Building a nanobody against a CHAP domain, one substitution at a time

How does a small binding domain hold a surface that is greasy in the middle and charged around the edge? That is the problem posed by our target, a CHAP domain-containing protein from Treponema sp.; the sequence shown may be a single domain of it. Oily side chains need to be covered by something that fits them, while the lysines and acids nearby ask for polar or charged partners. Our binder is a nanobody, which meets the target with three loops, CDR1, CDR2 and CDR3.

Every structure and every change in binding described here is computed; nothing has been measured.

Target sequence: MTLIDFVNKYIKTKVDFDGHYGPQCVDLYRQYCRDVWKIPHTGAVEGAKDLVERYEGLPEEKKHLCLVKGMYSGMEGDAAVWGATKNNPYGHVAIVLARKLDCMLVFEQDGFKKDGAKLAFRSCNNVIGYLRPWPKED

Starting nanobody: QVQLVESGGGLVQPGGSLRLSCAASRSISEMVMVGWYRQAPGKERESVASHYGFGYIGYADSVKGRFTISRDNAKNTVYLQMNSLKPEDTAVYYCTTYDAESDEFSWGQGTQVTVSS

Modelled complex:
Amino acid sequence: MTLIDFVNKYIKTKVDFDGHYGPQCVDLYRQYCRDVWKIPHTGAVEGAKDLVERYEGLPEEKKHLCLVKGMYSGMEGDAAVWGATKNNPYGHVAIVLARKLDCMLVFEQDGFKKDGAKLAFRSCNNVIGYLRPWPKED
Amino acid sequence: QVQLVESGGGLVQPGGSLRLSCAASRSISEMVMVGWYRQAPGKERESVASHYGFGYIGYADSVKGRFTISRDNAKNTVYLQMNSLKPEDTAVYYCTTYDAESDEFSWGQGTQVTVSS
């Protein structure tokens, strides 16, 4: 399915990929990996920031996904990852639809059990990396 | 609360064109998404075209290359230009907006498009 198909399927729904801890941002990311990227199993993380900070220890992510650093390097279809903040030690992950300057339109789910998957604008500030498929060979 | 009123539907022959308009009761410039959905008899409502913030536009595969969504923020109006119409495009077409602050969709009443010889 496409990114837009994914958004249309899950918007306003609570995505709880593994049935644990309720709907969080990583649950939406894992659903995206399965449905769009066709990655059925992703490594366990304690928080979204671990997708970047522990990338070398995540063989399924590393096998399928390139880690791109650079706060403003986000592209359509990326999973954007934010680092920890004072009020959120786990970080955040969201799916990028578009970026203009230092702001992104994302599809995300709040890890503090809010209204489920939604579209939002997010600053690129504190983005620690982007995950995207490796370029096709040929 | 956004009120949406669609117009421009009708009966057209296969291969024909129609332009749908959707007038909004307030500014659409800050909406995260404006778009068109359709529902054929006995089918679920499906996305046709969406115009997101930052100029990002998505189309259903079945209409890509034939339909064009646009918006005129000064007139609070969303358009759908439908070219090369096919019988399978027959449906009620709904205008929608999505407001990120309220996390709510708003829907119009719909306009019927019928493509038939």
């Amino acid at each position: 399915m496409t990114l837009i198909d994914f958004v249309n399927k899950y918007i306003k729904t609570k995505v709880d990929f593994d049935g644990h801890y309720g709907p969080q941002c990583v649950d939406l990311y894992r659903q995206y990996c399965r449905d769009v990227w066709k990655i059925p199993h992703t490594g366990a993380v304690e928080g979204a920031k671990d997708l970047v900070e522990r990338y070398e220890g995540l063989p399924e992510e590393k096998k399928h996904l390139c880690l791109v650093k650079g706060m403003y390097s986000g592209m359509e279809g990326d999973a954007a990852v934010w680092g920890a903040t004072k009020n959120n030690p786990y970080g955040h992950v969201a799916i990028v639809l578009a970026r203009k300057l230092d702001c992104m339109l994302v599809f995300e789910q709040d890890g503090f059990k809010k209204d489920g998957a939604k579209l939002a604008f997010r600053s690129c500030n504190n983005v620690i990396g982007y995950l995207r498929p490796w370029p096709k060979e040929d | 609360q956004v009120q949406l009123v669609e117009s421009g539907g009708g009966l057209v022959q296969p291969g024909g064109s129609l332009r749908l308009s959707c007038a909004a009761s307030r500014s659409i410039s800050e909406m995260v998404m404006v778009g068109w959905y359709r529902q054929a008899p006995g089918k679920e409502r499906e996305s046709v075209a969406s115009h997101y913030g930052f100029g990002y536009i998505g189309y259903a595969d079945s209409v890509k290359g034939r339909f064009t969504i646009s918006r005129d923020n000064a007139k609070n109006t969303v358009y759908l230009q439908m070219n090369s119409l096919k019988p399978e495009d027959t449906a009620v077409y709904y205008c929608t907006t999505y407001d990120a602050e309220s996390d709510e969709f708003s829907w119009g009443q719909g306009t019927q498009v019928t493509v038939s010889s």

Residues are numbered sequentially along each chain, not by an antibody scheme.

On the target, strands supply Leu97, Leu105, Leu119 and Phe121, and a helix adds Ile4. Loops bring Ile11, Lys12, Glu76 and Asp115. In the starting model, the binder's CDR1 places Val32 against Leu105, Leu119 and Phe121. In CDR2, Tyr52 covers Ile4, Leu97, Leu105 and Leu119; Phe54 lies along the strand residues from Ala98 to Leu105 and reaches Phe121; Tyr56 meets Ile4 and Leu97 and hydrogen-bonds to Glu76. In CDR3, Tyr98 touches Ile11 and Leu119, Asp103 pairs with Lys12 but sits near the like-charged Asp115, and Phe105 rests on Ile11 and Lys12. This is the current lead as we begin.

1. Step 1 makes a double substitution in CDR2, Phe54→Leu/Tyr56→Ile. The pair is predicted to bind far worse, so the starting design remains the current lead. Both changes replace an aromatic side chain with a smaller aliphatic one, and the second also removes the group that bonds to the target's Glu76. The model finds no reliable placement for the new side chains, so we cannot read their contacts or divide the blame. Lost aromatic surface is a plausible cause.

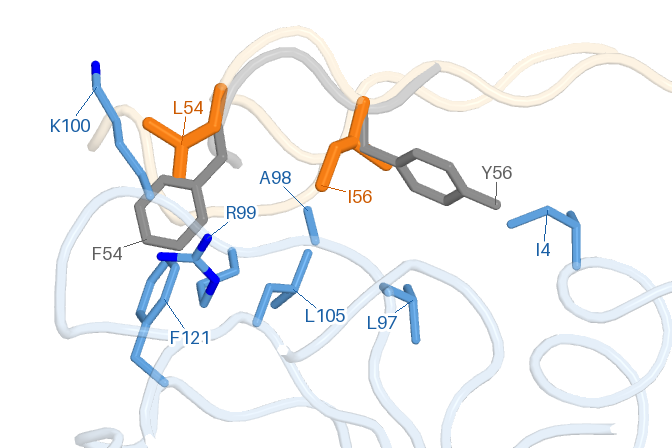
Phe54→Leu/Tyr56→Ile laid onto the earlier design's pose, with target residues including Ile4, Leu97, Lys100 and Phe121; old side chains are gray, new ones orange and the target's blue. Dashes in these pictures mark polar contacts in a single prediction; some don't hold up in repeat predictions, and the text doesn't count them.

2. Step 2 joins Gly53→Ala in CDR2 with Asp103→Asn in CDR3. The double variant scores above the current lead and replaces it. Ala53 now meets the target's Phe121, which Gly53 did not. Asn103 gives up the salt bridge to Lys12, but it also sheds the negative charge near Asp115, and its side chain hydrogen-bonds to that residue's backbone. Binder Tyr98 gains a bond to the backbone of Leu119. Easing the repulsion between like charges may help, though the two substitutions are not separated here.

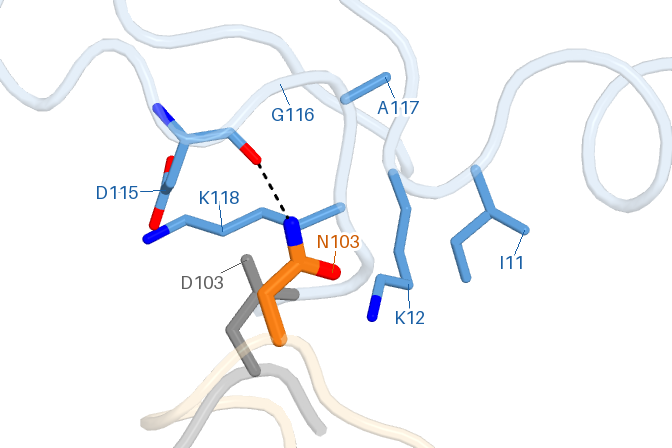
Asp103→Asn beside the target's Ile11, Lys12, Asp115 and Lys118.

3. Step 3 exchanges one aromatic for a larger one in CDR2, Tyr52→Trp. Predicted binding is far weaker, and the current lead stays. Tyr52 had been touching four oily target residues: Ile4, Leu97, Leu105 and Leu119. Trp52 has no placement the model can trust, so its new contacts are unknown. Perhaps the bulkier ring system simply does not fit where tyrosine does.

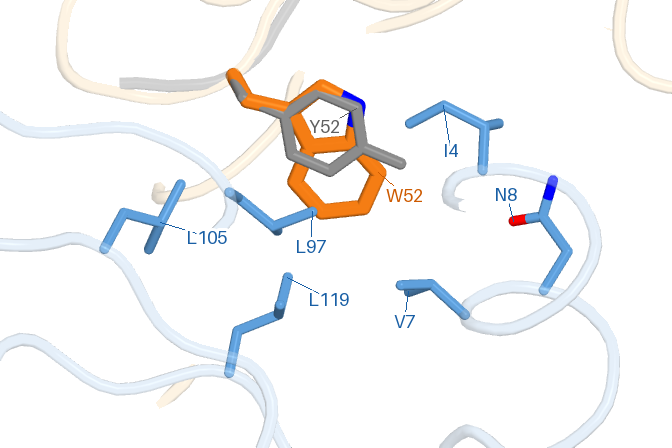
Tyr52→Trp near the target's Ile4, Leu97, Leu105 and Leu119.

4. Step 4 changes two CDR3 positions, Asn103→Trp/Phe105→Leu. Together they are expected to reduce affinity, and the current lead is kept. Trp103 meets Lys118, Leu119 and Ala120, and its backbone bonds to Lys12, but the side-chain bond to Asp115 is gone. Leu105 keeps Lys12 and loses Ile11, while the neighboring Glu104 loses its salt bridge to Lys12. More contact at position 103 does not rescue the design, and the pair leaves open which change matters.

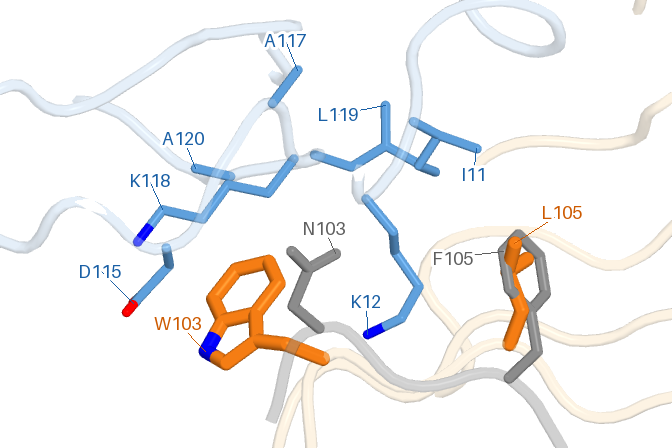
Asn103→Trp/Phe105→Leu with target residues including Ile11, Lys12, Asp115 and Lys118.

5. Step 5 tests Asn103→Trp by itself. This single substitution also scores below the current lead, which therefore stands. Trp103 makes the same contacts as in the double variant, so the tryptophan is enough to bring a loss without any change at Phe105. One inference is that a large, mostly nonpolar side chain suits this charged rim poorly, even though it touches more of the target than asparagine does.

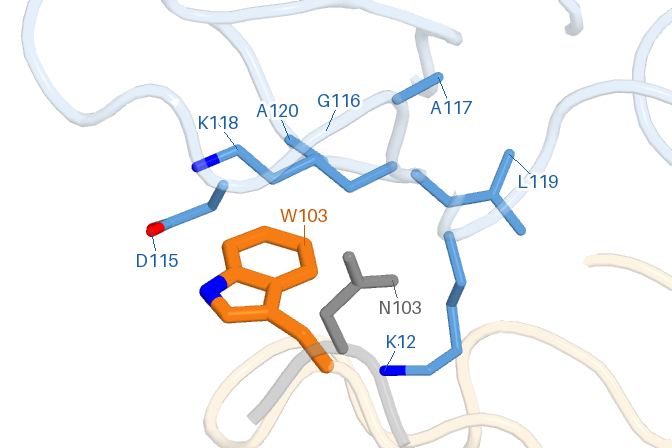
Asn103→Trp beside the target's Lys12, Asp115, Lys118 and Leu119.

6. Step 6 moves to another CDR3 residue, Tyr98→Met. The predicted effect is close to nil, and the current lead is retained. Met98 still touches Ile11 but gives up Leu119, along with the hydrogen bond to that residue's backbone. Elsewhere, Asn103 loses its bond to Asp115, while Val32, Tyr56 and Ala100 each pick up a target contact. A long, flexible, nonpolar side chain seems able to stand in for tyrosine here.

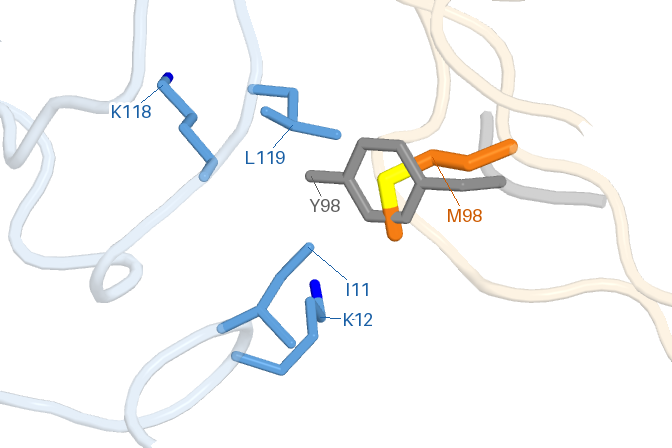
Tyr98→Met near the target's Ile11, Lys12, Lys118 and Leu119.

7. Step 7 trims a side chain in CDR1, Val32→Ala. The variant is predicted to bind better and becomes the current lead. Ala32 still reaches Leu119 and Phe121, just as Val32 did in the previous lead. Around it, Ala100 now touches Phe121, and the backbone of Asn103 bonds to Lys12; the side-chain bonds from Tyr98 to Leu119 and from Asn103 to Asp115 disappear. The smaller residue may relieve crowding, but the contacts alone do not settle it.

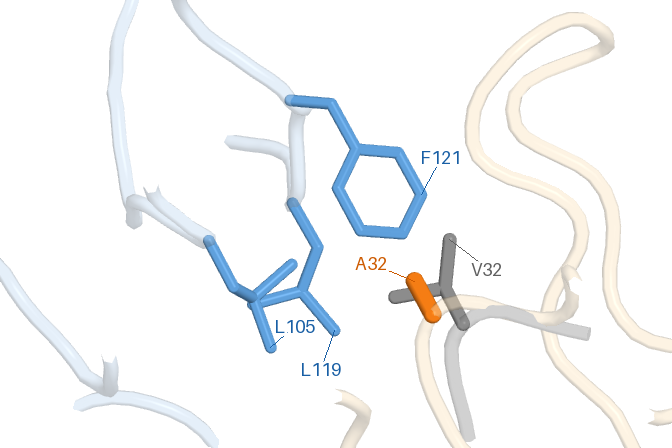
Val32→Ala against the target's Leu105, Leu119 and Phe121.

8. Step 8 goes the other way in size, with Ala100→Met in CDR3. This one is predicted to be harmful, and the current lead holds. Ala100 touched only Phe121; Met100 adds Leu119 and Ala120. Yet Ala32 loses its contact with Phe121, which hints that the longer side chain crowds its neighbor. Extra contact is not the same as better predicted binding.

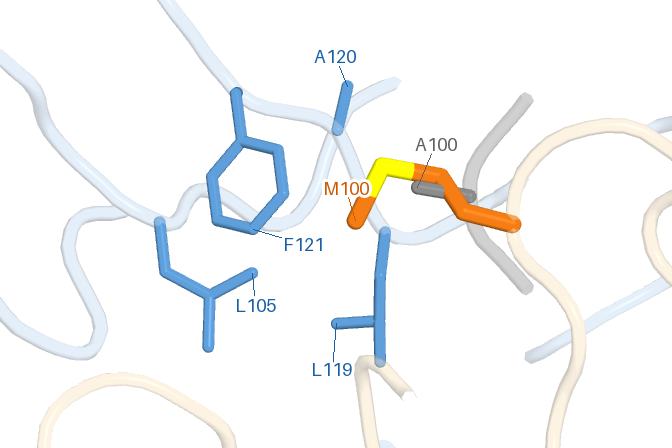
Ala100→Met near the target's Leu105, Leu119, Ala120 and Phe121.

9. Step 9 pairs Tyr52→Met in CDR2 with Glu104→Pro in CDR3. The result falls far below the current lead, which is unchanged. Met52 keeps Leu97 and Leu105 but lets go of Ile4 and Leu119. Pro104 still touches Lys12 but cannot form the salt bridge that Glu104 made, and the backbone bond from Asn103 to Lys12 is lost too. Less oily coverage and a missing charge pair could both contribute; nothing here separates them.

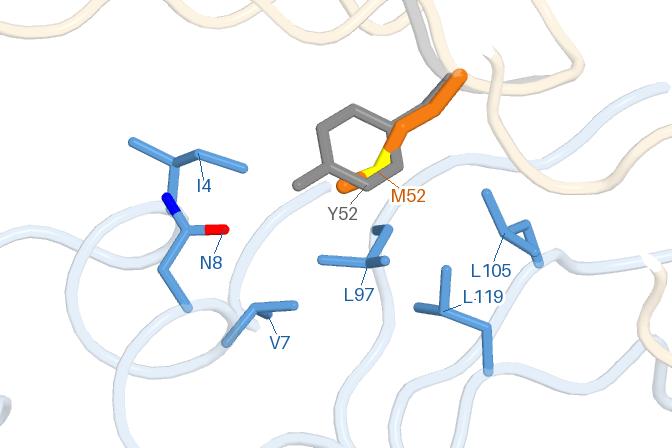
Tyr52→Met beside the target's Ile4, Leu97, Leu105 and Leu119.

10. Step 10 removes just a hydroxyl, Tyr98→Phe. It is predicted to be harmless, about level with the current lead, which we keep. Phe98 holds on to Ile11 and Leu119 and also touches Lys12. In this lead, the tyrosine was no longer making a hydrogen bond to the target, so it makes sense that losing its polar group costs little.

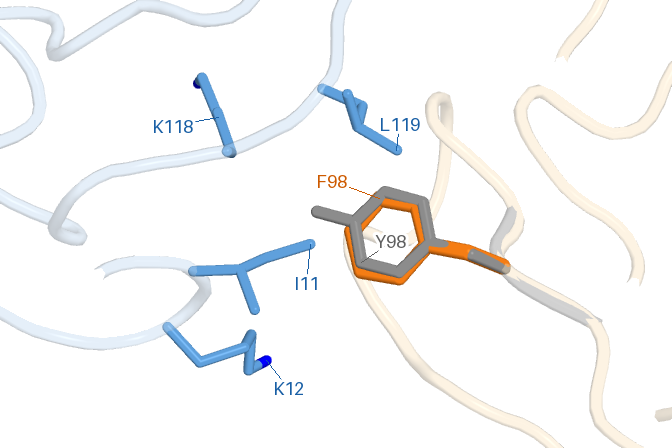
Tyr98→Phe near the target's Ile11, Lys12, Lys118 and Leu119.

11. Step 11 returns to CDR2 with Tyr52→Pro. Affinity is expected to drop sharply, so the current lead remains. The model offers no dependable position for Pro52, and its contacts cannot be listed. What is at stake is the tyrosine's coverage of Ile4, Leu97, Leu105 and Leu119, which a small, rigid proline is unlikely to reproduce.

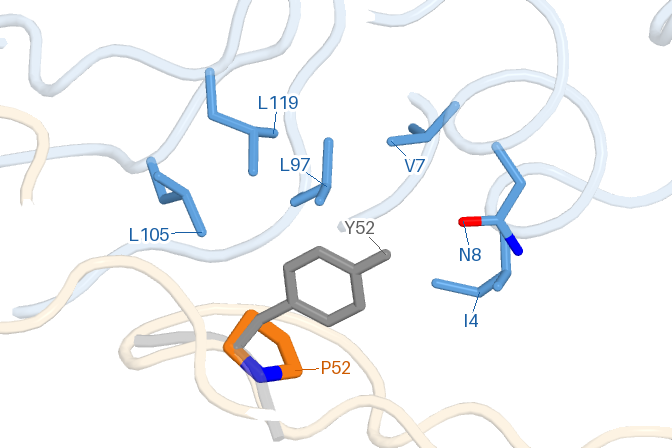
Tyr52→Pro laid onto the earlier design's pose, near the target's Ile4, Leu97, Leu105 and Leu119.

12. Step 12 swaps a charged residue for an oily one in CDR1, Glu30→Leu. Predicted binding is essentially unchanged, and the current lead carries on. Both side chains sit at the margin of the interface, with no more than a marginal approach to the target's Phe121. With so little contact before or after, a flat result is unsurprising.

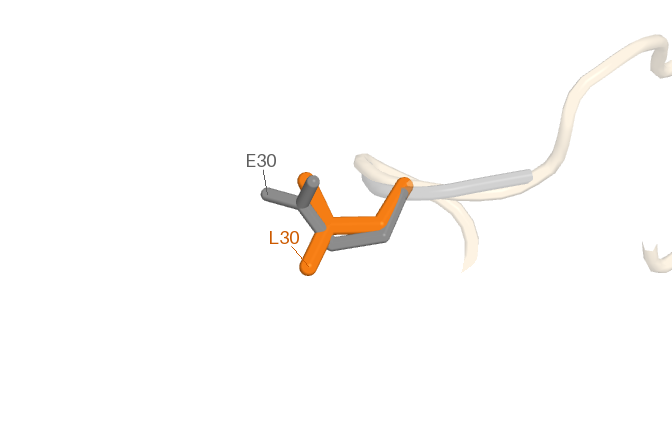
Glu30→Leu, with no target residue close enough to be drawn.

13. Step 13 takes Phe54→Leu alone. Predicted binding is weaker, and the current lead is not replaced. Leu54 keeps the strand residues from Ala98 to Leu105 that Phe54 touched, but it no longer reaches Phe121. Nearby, Tyr56 loses its hydrogen bond to Glu76. The likely reason is size: leucine offers less surface than phenylalanine, and no aromatic ring to set against the target's own.

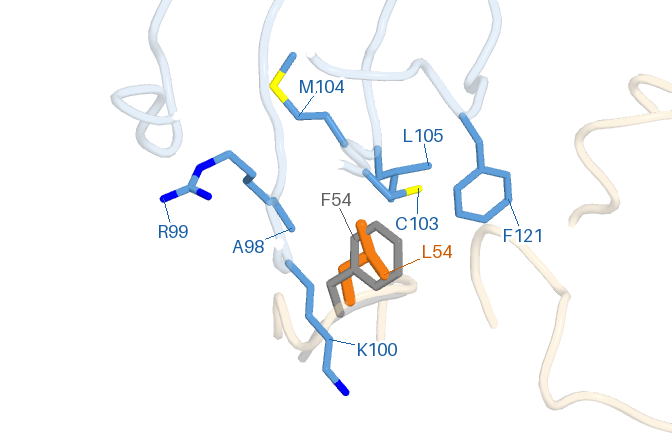
Phe54→Leu along the target's Ala98, Lys100, Met104 and Phe121.

14. Step 14 puts a positive charge into CDR3 with Tyr98→Arg. The variant is predicted to bind far worse, and the current lead stays put. Tyr98 had been resting on Ile11 and Leu119, two oily residues; Arg98 has no placement firm enough to interpret. Charge is the plain suspect, since arginine is costly to bury against greasy neighbors and the target's Lys12 and Lys118 are also positive.

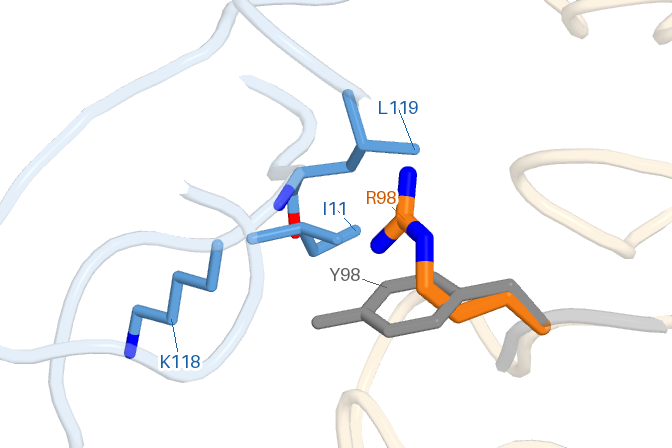
Tyr98→Arg laid onto the earlier design's pose, with the target's Ile11, Lys118 and Leu119.

15. Step 15 substitutes Tyr56→Leu in CDR2. This is expected to enhance affinity, and the variant takes over as the current lead. Leu56 keeps Ile4 and Leu97 while giving up Leu3, Glu76 and the hydrogen bond to that glutamate. A compact aliphatic side chain may simply match its two oily partners well, which would make the lost polar bond affordable.

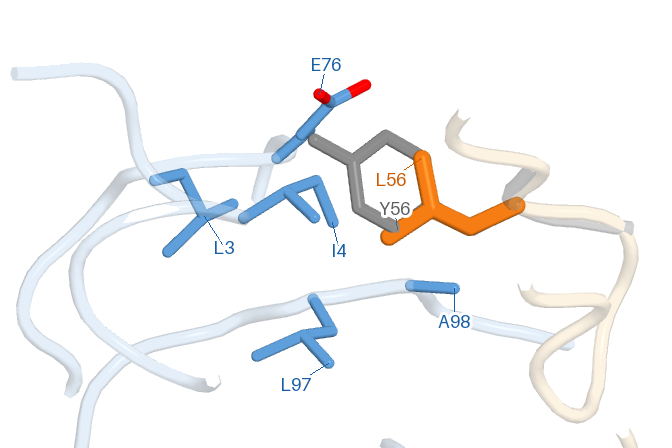
Tyr56→Leu beside the target's Leu3, Ile4, Glu76 and Leu97.

16. Step 16 replaces an aromatic with a polar side chain at the end of CDR3, Phe105→Gln. It scores neither clearly above nor clearly below the current lead, which is kept. Gln105 leaves Ile11 and has only a faint contact with Lys12, while Tyr98 picks up Lys118. The phenylalanine's contacts apparently contribute little to the prediction.

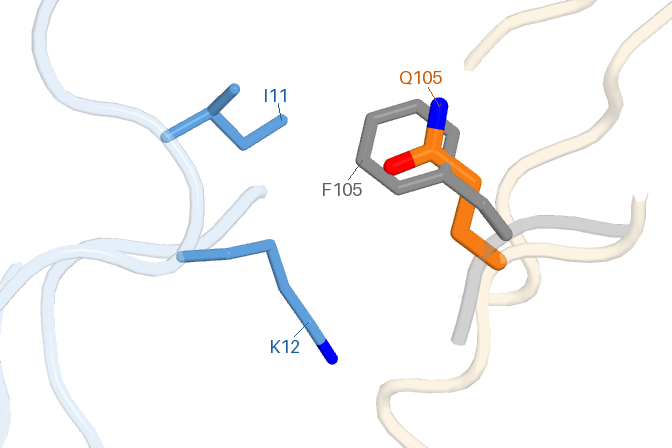
Phe105→Gln near the target's Ile11 and Lys12.

17. Step 17 tries a branched aliphatic side chain in CDR3, Tyr98→Ile. Predicted binding is weaker, and the current lead is unchanged. Ile98 keeps Leu119 but no longer reaches Ile11, and Ala32 loses Phe121. Tyrosine, phenylalanine and methionine all touch Ile11, so the shorter reach of isoleucine is a reasonable explanation.

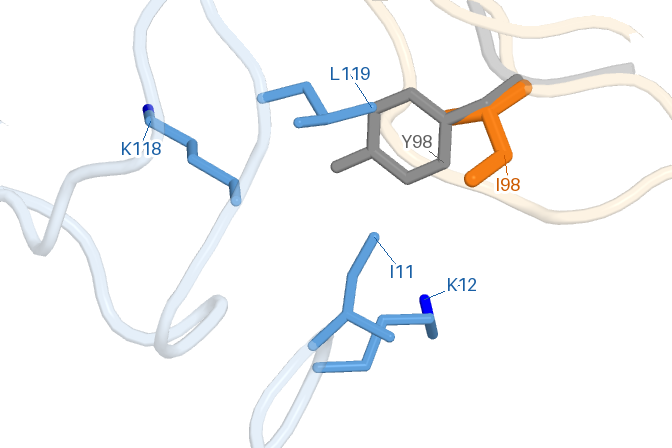
Tyr98→Ile beside the target's Ile11, Lys12, Lys118 and Leu119.

The overall best is therefore the lead from step 15, carrying Val32→Ala, Gly53→Ala, Tyr56→Leu and Asp103→Asn. It is predicted to bind far better than the starting design, through an interface the model places with confidence.

Final nanobody: QVQLVESGGGLVQPGGSLRLSCAASRSISEMAMVGWYRQAPGKERESVASHYAFGLIGYADSVKGRFTISRDNAKNTVYLQMNSLKPEDTAVYYCTTYDAESNEFSWGQGTQVTVSS

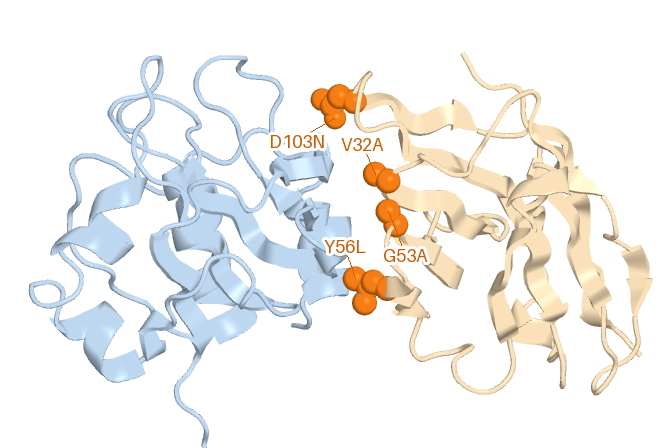
The whole final complex, with the target pale blue, the binder pale orange and the side chains that differ from the start shown as orange spheres.

What does this target want from a binder? The predictions favor a greasy core built from CDR2. Position 52 should stay tyrosine: tryptophan and proline each do badly, as does methionine, though that came with a second change. Position 54 favors phenylalanine, whose ring reaches the target's Phe121. Position 56 favors leucine against Ile4 and Leu97; isoleucine was seen only alongside the harmful change at 54, so it remains unresolved.

In CDR3, position 98 wants an uncharged side chain that reaches Ile11. Tyrosine, phenylalanine and methionine are all acceptable, isoleucine is weaker, and arginine is to be avoided. Small residues are favored where the loops crowd around Leu119 and Phe121: alanine beats valine at 32 and methionine at 100. Alanine at 53 looks compatible, but it arrived together with Asn103, so its own share is unknown.

At the charged rim, asparagine at 103 is favored over tryptophan, while its advantage over aspartate is tied to that same pair. Keeping glutamate at 104 to face Lys12 is sensible but not proven separately. Positions 30 and 105 look permissive in the single changes tried. The broad lesson is to match shape and charge before adding bulk, because here extra contacts often come without stronger predicted binding.